Interviewer: The target is a cell division inhibitor from Thalassotalea, possibly just one domain of it: MNNLTTVSTTAKRPIHWLNVKSIQEVSQASLQYVDICKRHALDKKWVLLVNPEGEAIAALNDLPHLDKSKILKVNTTKTPVSFDNIKSALCKGNCSAVVLCNPCLKQQEIAELQKYARLGKTECVVLTNNKTIH

The starting binder is a nanobody, numbered sequentially along its chain: QVQLVESGGGLVQAGGSLRLSCAASRSSVTPNIMGWYRQAPGKQRELVADIFRNGRIVYADSVKGRFTIARDNAKNTAYLQMNSLKPEDTAVYYCNAVGLDNVLQILWGQGTQVTVSS

This is the structural model for those sequences.
């Protein structure tokens, strides 16, 4: 019979410098943008959005009381943002948050972002439309 | 259809206290964010406080230490305790809720007047 004496520890929530979220609908992405902007509302640094979906970011225009003055948007059409550029944005200390929308990164590279986010004290959020893959 | 129902506004003397309540009626889901904004005559609506489902709170600098926001997720209700009120706090206070069922939806209350007399 199985031994069930393994003690379950109550884990405290660590500081999460990297958050990876699966987004299936435009309105879920829009909610993440609003949530991140509100979480960092009183920080003096930028909130950087990398390749936000046009429809998702456009929904924020219907929110006249959301402070959007700290939002920087970067759109690339042919050249994905490189891992080196992402590391630089996280480490420079100019941003309180960096949001990566469907980045073209390997899983190992995504896992590495936590180190750079922690070093720059910059929250990194990865929004991906991938579900469980078989 | 989800509505925000506000209560607790009124007239109070400087140094006094008021407690605002805001309930998200007819909702089976807890909003991701609940909070208050205020608008004084001739000014733009400004953030007073937000409280996130996970308990994180953001206060405007002008109210820190005087106002306390809390939420009861089981009742989908947020509360704003306003202490040490000043005439500068006079405004219409609007409840706000953001995010239902993990999608973007923005709800506003009709507003409640808070008047602080000297």
């Amino acid at each position: 019979m199985n031994n069930l004496t393994t003690v379950s520890t109550t884990a405290k929530r660590p500081i999460h410098w990297l958050n990876v979220k699966s987004i299936q609908e435009v309105s879920q992405a829009s909610l993440q943008y609003v949530d991140i902007c509100k979480r960092h509302a009183l920080d003096k640094k930028w909130v950087l959005l990398v390749n936000p979906e046009g429809e998702a970011i456009a929904a924020l225009n219907d929110l006249p009381h959301l402070d959007k003055s700290k939002i920087l948007k970067v759109n690339t059409t042919k050249t994905p943002v490189s891992f080196d550029n992402i590391k630089s944005a996280l480490c420079k200390g100019n941003c309180s948050a960096v949001v990566l929308c469907n980045p073209c990164l390997k899983q190992q590279e995504i896992a590495e972002l936590q180190k750079y986010a922690r070093l720059g004290k910059t929250e990194c959020v990865v929004l991906t439309n991938n579900k469980t893959i078989h | 259809q989800v509505q925000l129902v506000e209560s607790g506004g009124g007239l109070v003397q400087a140094g006094g206290s008021l407690r605002l309540s805001c309930a998200a009626s007819r909702s089976s889901v807890t909003p991701n964010i609940m909070g208050w904004y205020r608008q004084a005559p001739g000014k733009q609506r400004e953030l007073v406080a937000d409280i996130f489902r996970n308990g994180r709170i953001v206060y405007a600098d002008s109210v820190k230490g005087r106002f306390t926001i809390a939420r009861d997720n089981a009742k989908n209700t947020a509360y704003l305790q306003m202490n040490s009120l000043k005439p500068e706090d006079t405004a219409v206070y609007y409840c706000n809720a953001v995010g239902l069922d993990n999608v973007l939806q923005i709800l506003w209350g009709q507003g409640t007047q808070v008047t602080v007399s000297s």

Designer: All the structures and binding effects here come from a prediction model, not from laboratory measurements.

Interviewer: The first mutant combines I33→L in CDR1 with F52→I in CDR2. Which way does binding move?

Designer: Sharply downward, in the prediction. In the starting design, our template, both residues lie against the target's helical D35 and K38, and F52 also reaches R39. The mutant cannot be placed reliably, so its contacts are unknown. Losing a flat ring against those side chains could be costly, but so could reshaping residue 33.

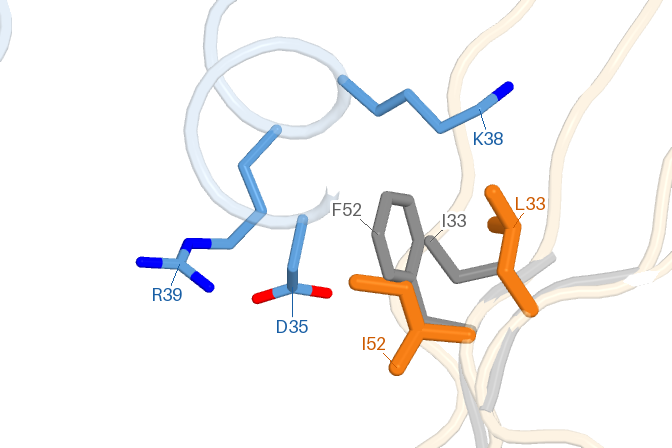
I33→L and F52→I overlaid on the earlier pose near target D35, K38 and R39, with old side chains gray, new ones orange and target residues blue. The close-ups each come from a single predicted structure, whose polar contacts are dashed; the discussion ignores those that don't recur across predictions.

Interviewer: Is N32→Q in CDR1, together with L104→A in CDR3, favourable or unfavourable?

Designer: Strongly unfavourable, by the model. N32 only grazes the target's L31, whereas L104 nestles against S30, L31 and V34 and hydrogen-bonds through its backbone to S27. No dependable pose emerges for the mutant. Alanine would cover much less of that largely hydrophobic patch, which makes it my suspect, though neither edit appears alone.

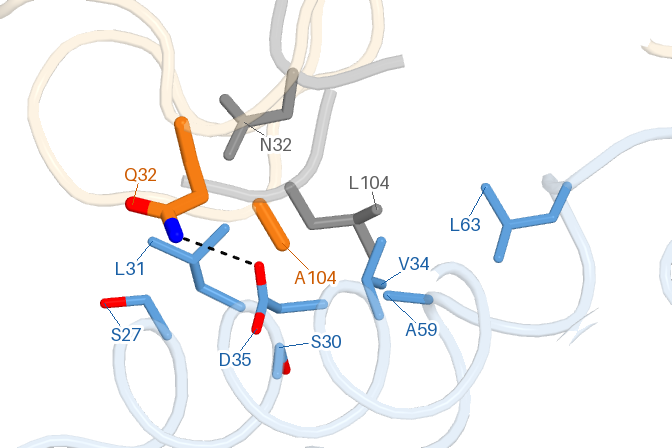
N32→Q and L104→A, with target residues including S27, S30, L31 and V34.

Interviewer: Does V58→I, in CDR2, make a worse binder than the template?

Designer: No, it is predicted to bind about the same. Valine rests against L42 in a target loop, and so does isoleucine. The extra carbon seems to be tolerated without adding anything, and the template keeps valine.

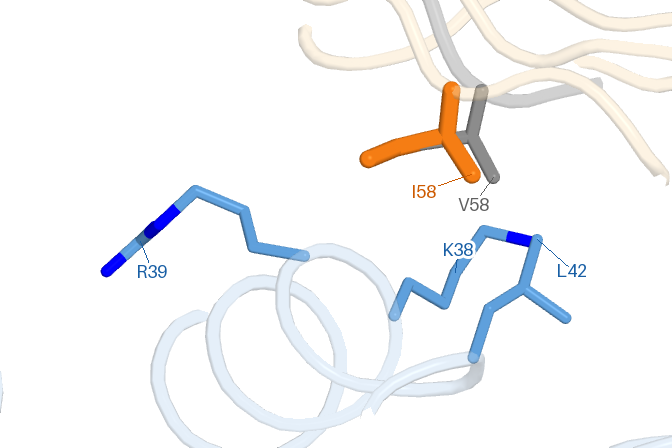
V58→I beside target K38, R39 and L42.

Interviewer: Take G99→K and N102→R, both in CDR3. Upgrade or downgrade?

Designer: A predicted upgrade, and this becomes the template. G99 brushes the target's L31, and N102 brushes Q28 and L31. Afterwards, K99 has no lasting contact, while R102 makes a backbone hydrogen bond with S27.

The whole pose also shifts. Binder L47 meets target L42, binder N96 hydrogen-bonds to K38, and binder V98 settles against V34. In exchange, the binder gives up R56's hydrogen bond to the R39 backbone, V103's packing against S27 and L104's backbone-to-backbone bond with S27. The gain may come from the new seating, and I can't credit either edit separately.

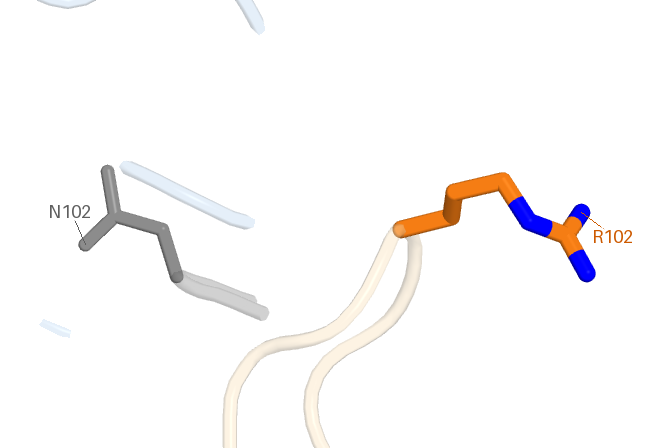
N102→R, with the old binder overlaid on the new pose and no target residue near enough to draw.

Interviewer: With R53→L in CDR2 and V103→T in CDR3, does binding go up or down?

Designer: The model shows no real movement. Residue 53 makes no sustained contact as arginine or leucine, and residue 103 only skims the target's S27 as valine or threonine. Such marginal positions probably have little to gain or lose. Neither edit is kept.

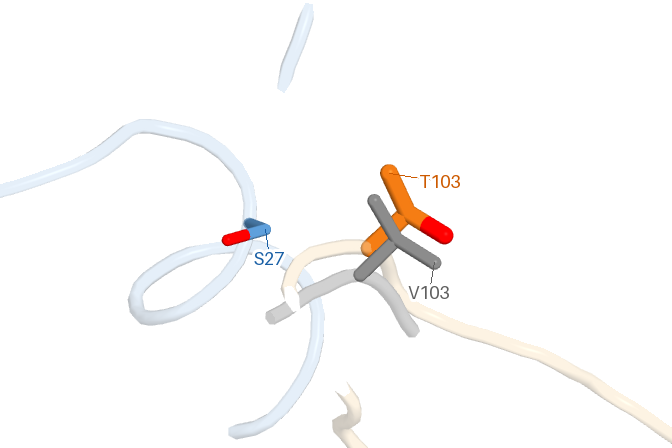
V103→T next to target S27.

Interviewer: Is N54→D, in CDR2, favourable for binding?

Designer: Favourable, according to the prediction, so it joins the template. Asparagine just reaches R13 in a target loop. Aspartate makes a backbone hydrogen bond with R13 and a salt bridge with the target's R39. The two side chains are nearly the same size, so the likely benefit is a negative charge placed near these arginines.

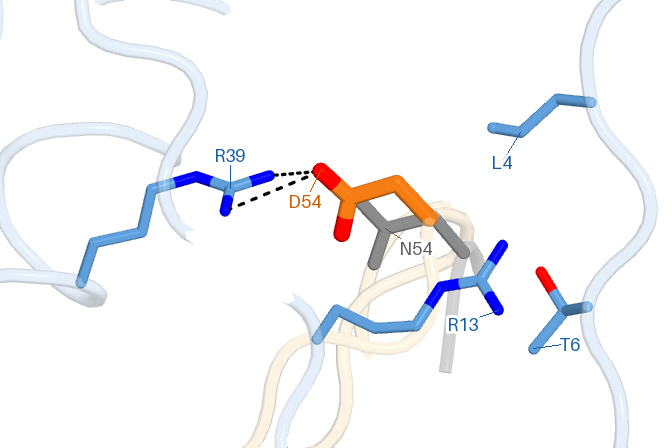
N54→D with target L4, T6, R13 and R39.

Interviewer: Is the binder worse after F52→Y?

Designer: Yes, it is expected to bind far worse. Phenylalanine lies across the target's D35, K38 and R39. Tyrosine still touches D35 and R39 and hydrogen-bonds to D35, including its backbone, but it loses the packing against K38. Binder R56 trades a salt bridge with target E123 for one with D35, while binder D54 loses its bridge to R39 and V58 leaves L42. Accommodating the hydroxyl apparently disturbs more than the new bonds repay. F52 stays.

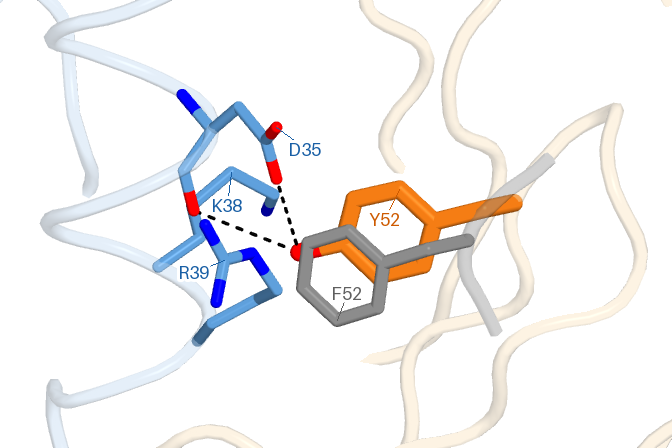
F52→Y against target D35, K38 and R39.

Interviewer: And is D54→L an upgrade or a downgrade?

Designer: A downgrade, as modelled. The backbone hydrogen bond with the target's R13 and the salt bridge with R39 both disappear, leaving leucine in glancing contact with R13. Aspartate outperforms both uncharged residues here, which supports the idea that its charge matters. The template keeps it.

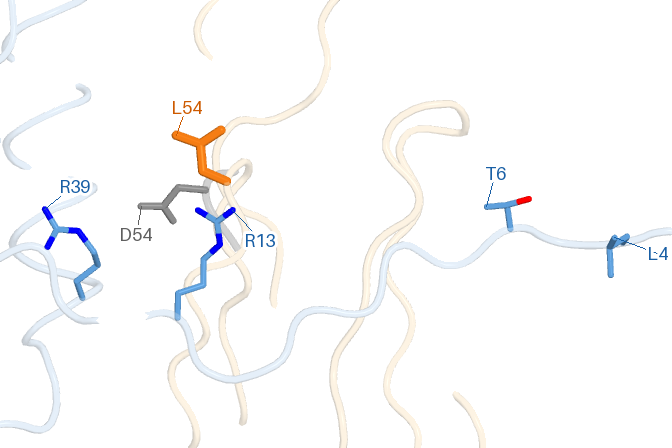
D54→L with target L4, T6, R13 and R39.

Interviewer: In which direction do F52→D and R53→N together take binding?

Designer: Predicted binding deteriorates greatly. Residue 53 has no stable contact before or after. At 52, the ring's packing across the target's D35, K38 and R39 gives way to a salt bridge with R39, but that puts the aspartate close to the similarly charged D35. Binder D54 loses its own bridge to R39, and V58 again leaves L42. I suspect residue 52, although the edits come paired. We keep neither.

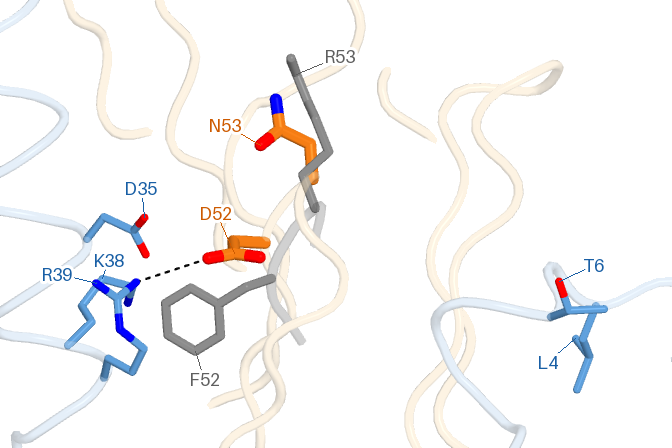
F52→D and R53→N, with target residues including D35, K38 and R39.

Interviewer: How about D50→H, also in CDR2: favourable or not?

Designer: Very unfavourable in the prediction. D50 forms a salt bridge with the target's K38, and with histidine the model finds no convincing arrangement of the complex. Histidine is bulkier and lacks the negative charge, and either difference could explain that.

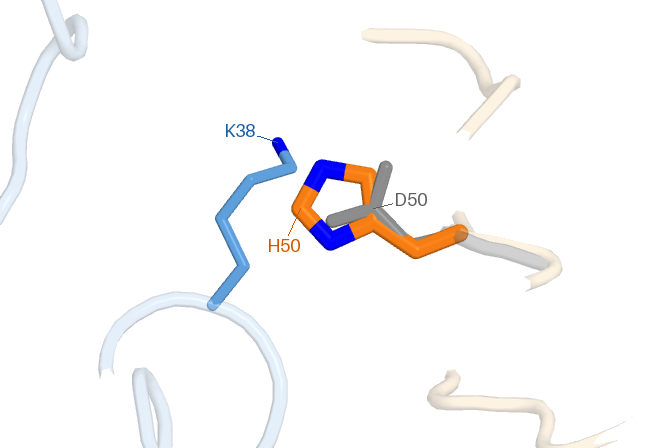
D50→H overlaid on the earlier pose beside target K38.

Interviewer: Does D50→Q leave us with a worse binder than the template?

Designer: Yes, a much worse one by prediction, and again the pose is uncertain. Glutamine can accept a hydrogen bond from lysine, but it cannot replace the salt bridge with the target's K38. Both replacements are larger and remove the charge, so I infer that a short, acidic side chain suits this spot. D50 remains.

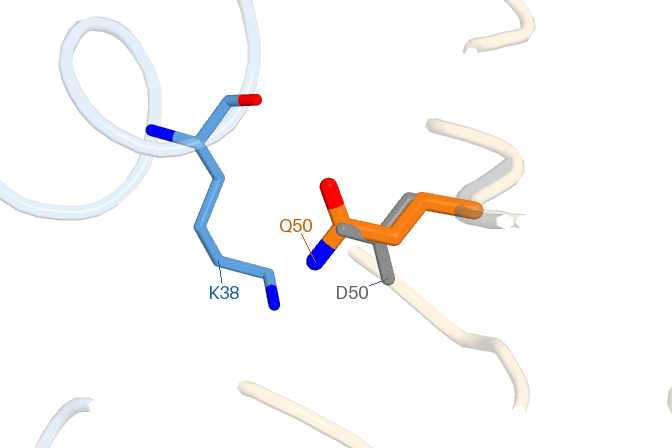
D50→Q overlaid on the earlier pose beside target K38.

Interviewer: Is L100→F, in CDR3, a step up or a step down?

Designer: The model makes it a step down. Leucine sits against S27, Q28 and L31 on the target's helix, and phenylalanine touches the same residues, so the contacts don't explain the drop. The rigid ring may simply fit less comfortably. Leucine stays.

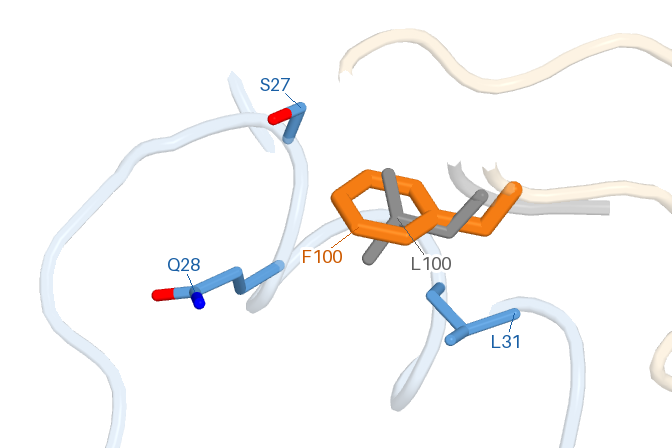
L100→F against target S27, Q28 and L31.

Interviewer: What direction does binding take with F52→Q?

Designer: Steeply downward, the model says. Glutamine hydrogen-bonds to the target's D35 but gives up the ring's packing across D35, K38 and R39. Binder D54 loses its bridge to R39, V58 parts from L42, and V98 from K38. Binder I57 picks up target S8, while binder R56 ends up near the target's similarly charged K21. Considering all the replacements at 52, phenylalanine's flat, wholly nonpolar ring seems to seat the neighbouring contacts too. We retain it.

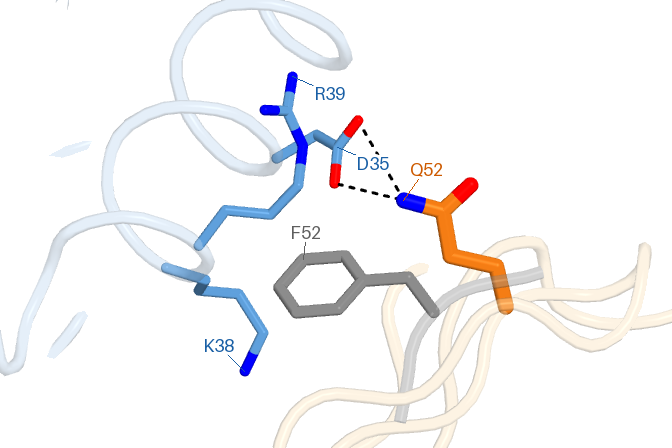
F52→Q against target D35, K38 and R39.

Interviewer: Is R56→D, in CDR2, favourable or unfavourable?

Designer: It is predicted to be favourable, and it enters the template. Arginine touches the target's I15 and forms a salt bridge with E123, but it also sits close to the positive R39. Aspartate instead lies against R13 and forms a salt bridge with R39. The gain could come from removing the repulsion, adding the attraction, or both.

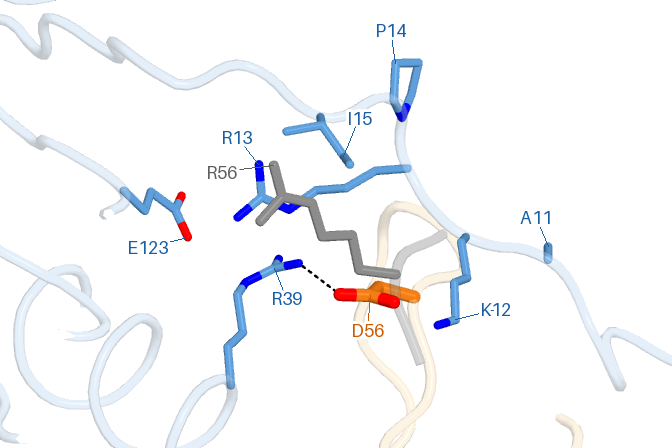
R56→D among target residues including R13, I15, R39 and E123.

Interviewer: Is the binder any worse with I33→Y and D56→E together?

Designer: Yes, its predicted binding is far worse. In the template, I33 fits against the target's D35 and K38, and D56 engages R13 and R39. The mutant has no trustworthy pose. Tyrosine may crowd the helix, or glutamate's extra length may misplace the charge, and this pair can't tell us which. Both are dropped.

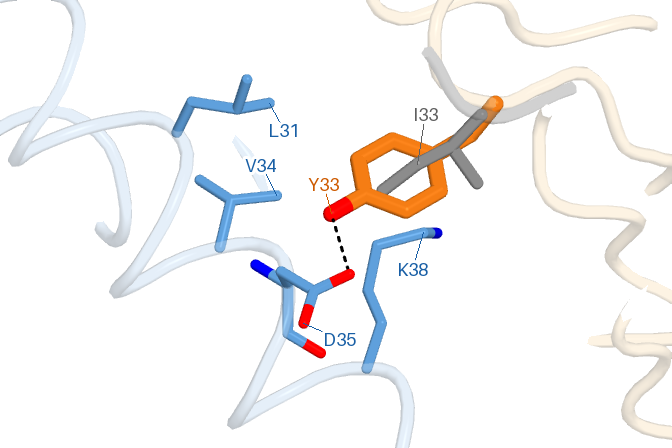
I33→Y near target L31, V34, D35 and K38.

Interviewer: Do D56→I and Y59→N, both in CDR2, amount to an upgrade or a downgrade?

Designer: Neither; the prediction is a sideways move, so the template stands. Isoleucine gives up aspartate's contact with the target's R13 and its bridge to R39, and leans on T9 instead. Y59 lightly touches T9 and L42, and asparagine only L42. Unless the edit at 59 is compensating, the salt bridge from 56 is dispensable. That suggests much of the R56→D gain comes from removing the arginine.

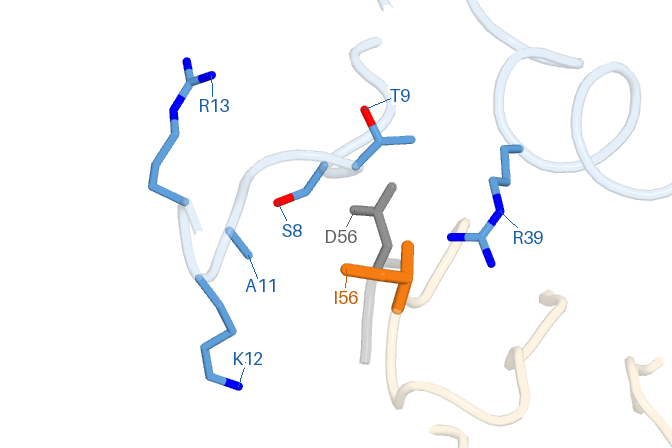
D56→I among target residues including T9, R13 and R39.

Interviewer: Which design comes out best overall?

Designer: The one carrying N54→D, R56→D, G99→K and N102→R. It is predicted to bind far better than the starting nanobody, and the model is confident about its interface. Its sequence is: QVQLVESGGGLVQAGGSLRLSCAASRSSVTPNIMGWYRQAPGKQRELVADIFRDGDIVYADSVKGRFTIARDNAKNTAYLQMNSLKPEDTAVYYCNAVKLDRVLQILWGQGTQVTVSS

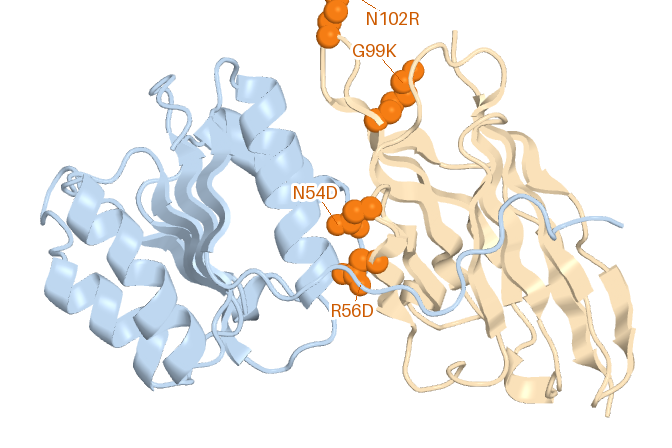
The whole final complex, with the target pale blue, the binder pale orange and side chains that differ from the start shown as orange spheres.

Interviewer: So what does this target want from a binder?

Designer: The predictions favour a close fit around its D35, K38 and R39. That means aspartate at binder position 50 to pair with K38, which binder Y37 and N96 also hydrogen-bond, and phenylalanine at 52, with I33 alongside. They favour aspartate at 54, between the target's R13 and R39. At 56, aspartate works and isoleucine may serve as well.

Around that centre, the modelled interface relies on aliphatic side chains. Binder V98, L100 and L104 cover the helical patch around L31 and V34, I106 meets A59 and L63, and L47 and V58 meet L42, with isoleucine also acceptable at 58. K99 and R102 are favoured as a pair.

The predictions argue against losing the acid at 50 or 54, putting a polar group at 52, placing a positive charge at 56 beside R39, or enlarging L100 to phenylalanine. Changing I33 or shrinking L104 also looks risky, though that evidence comes only from paired edits.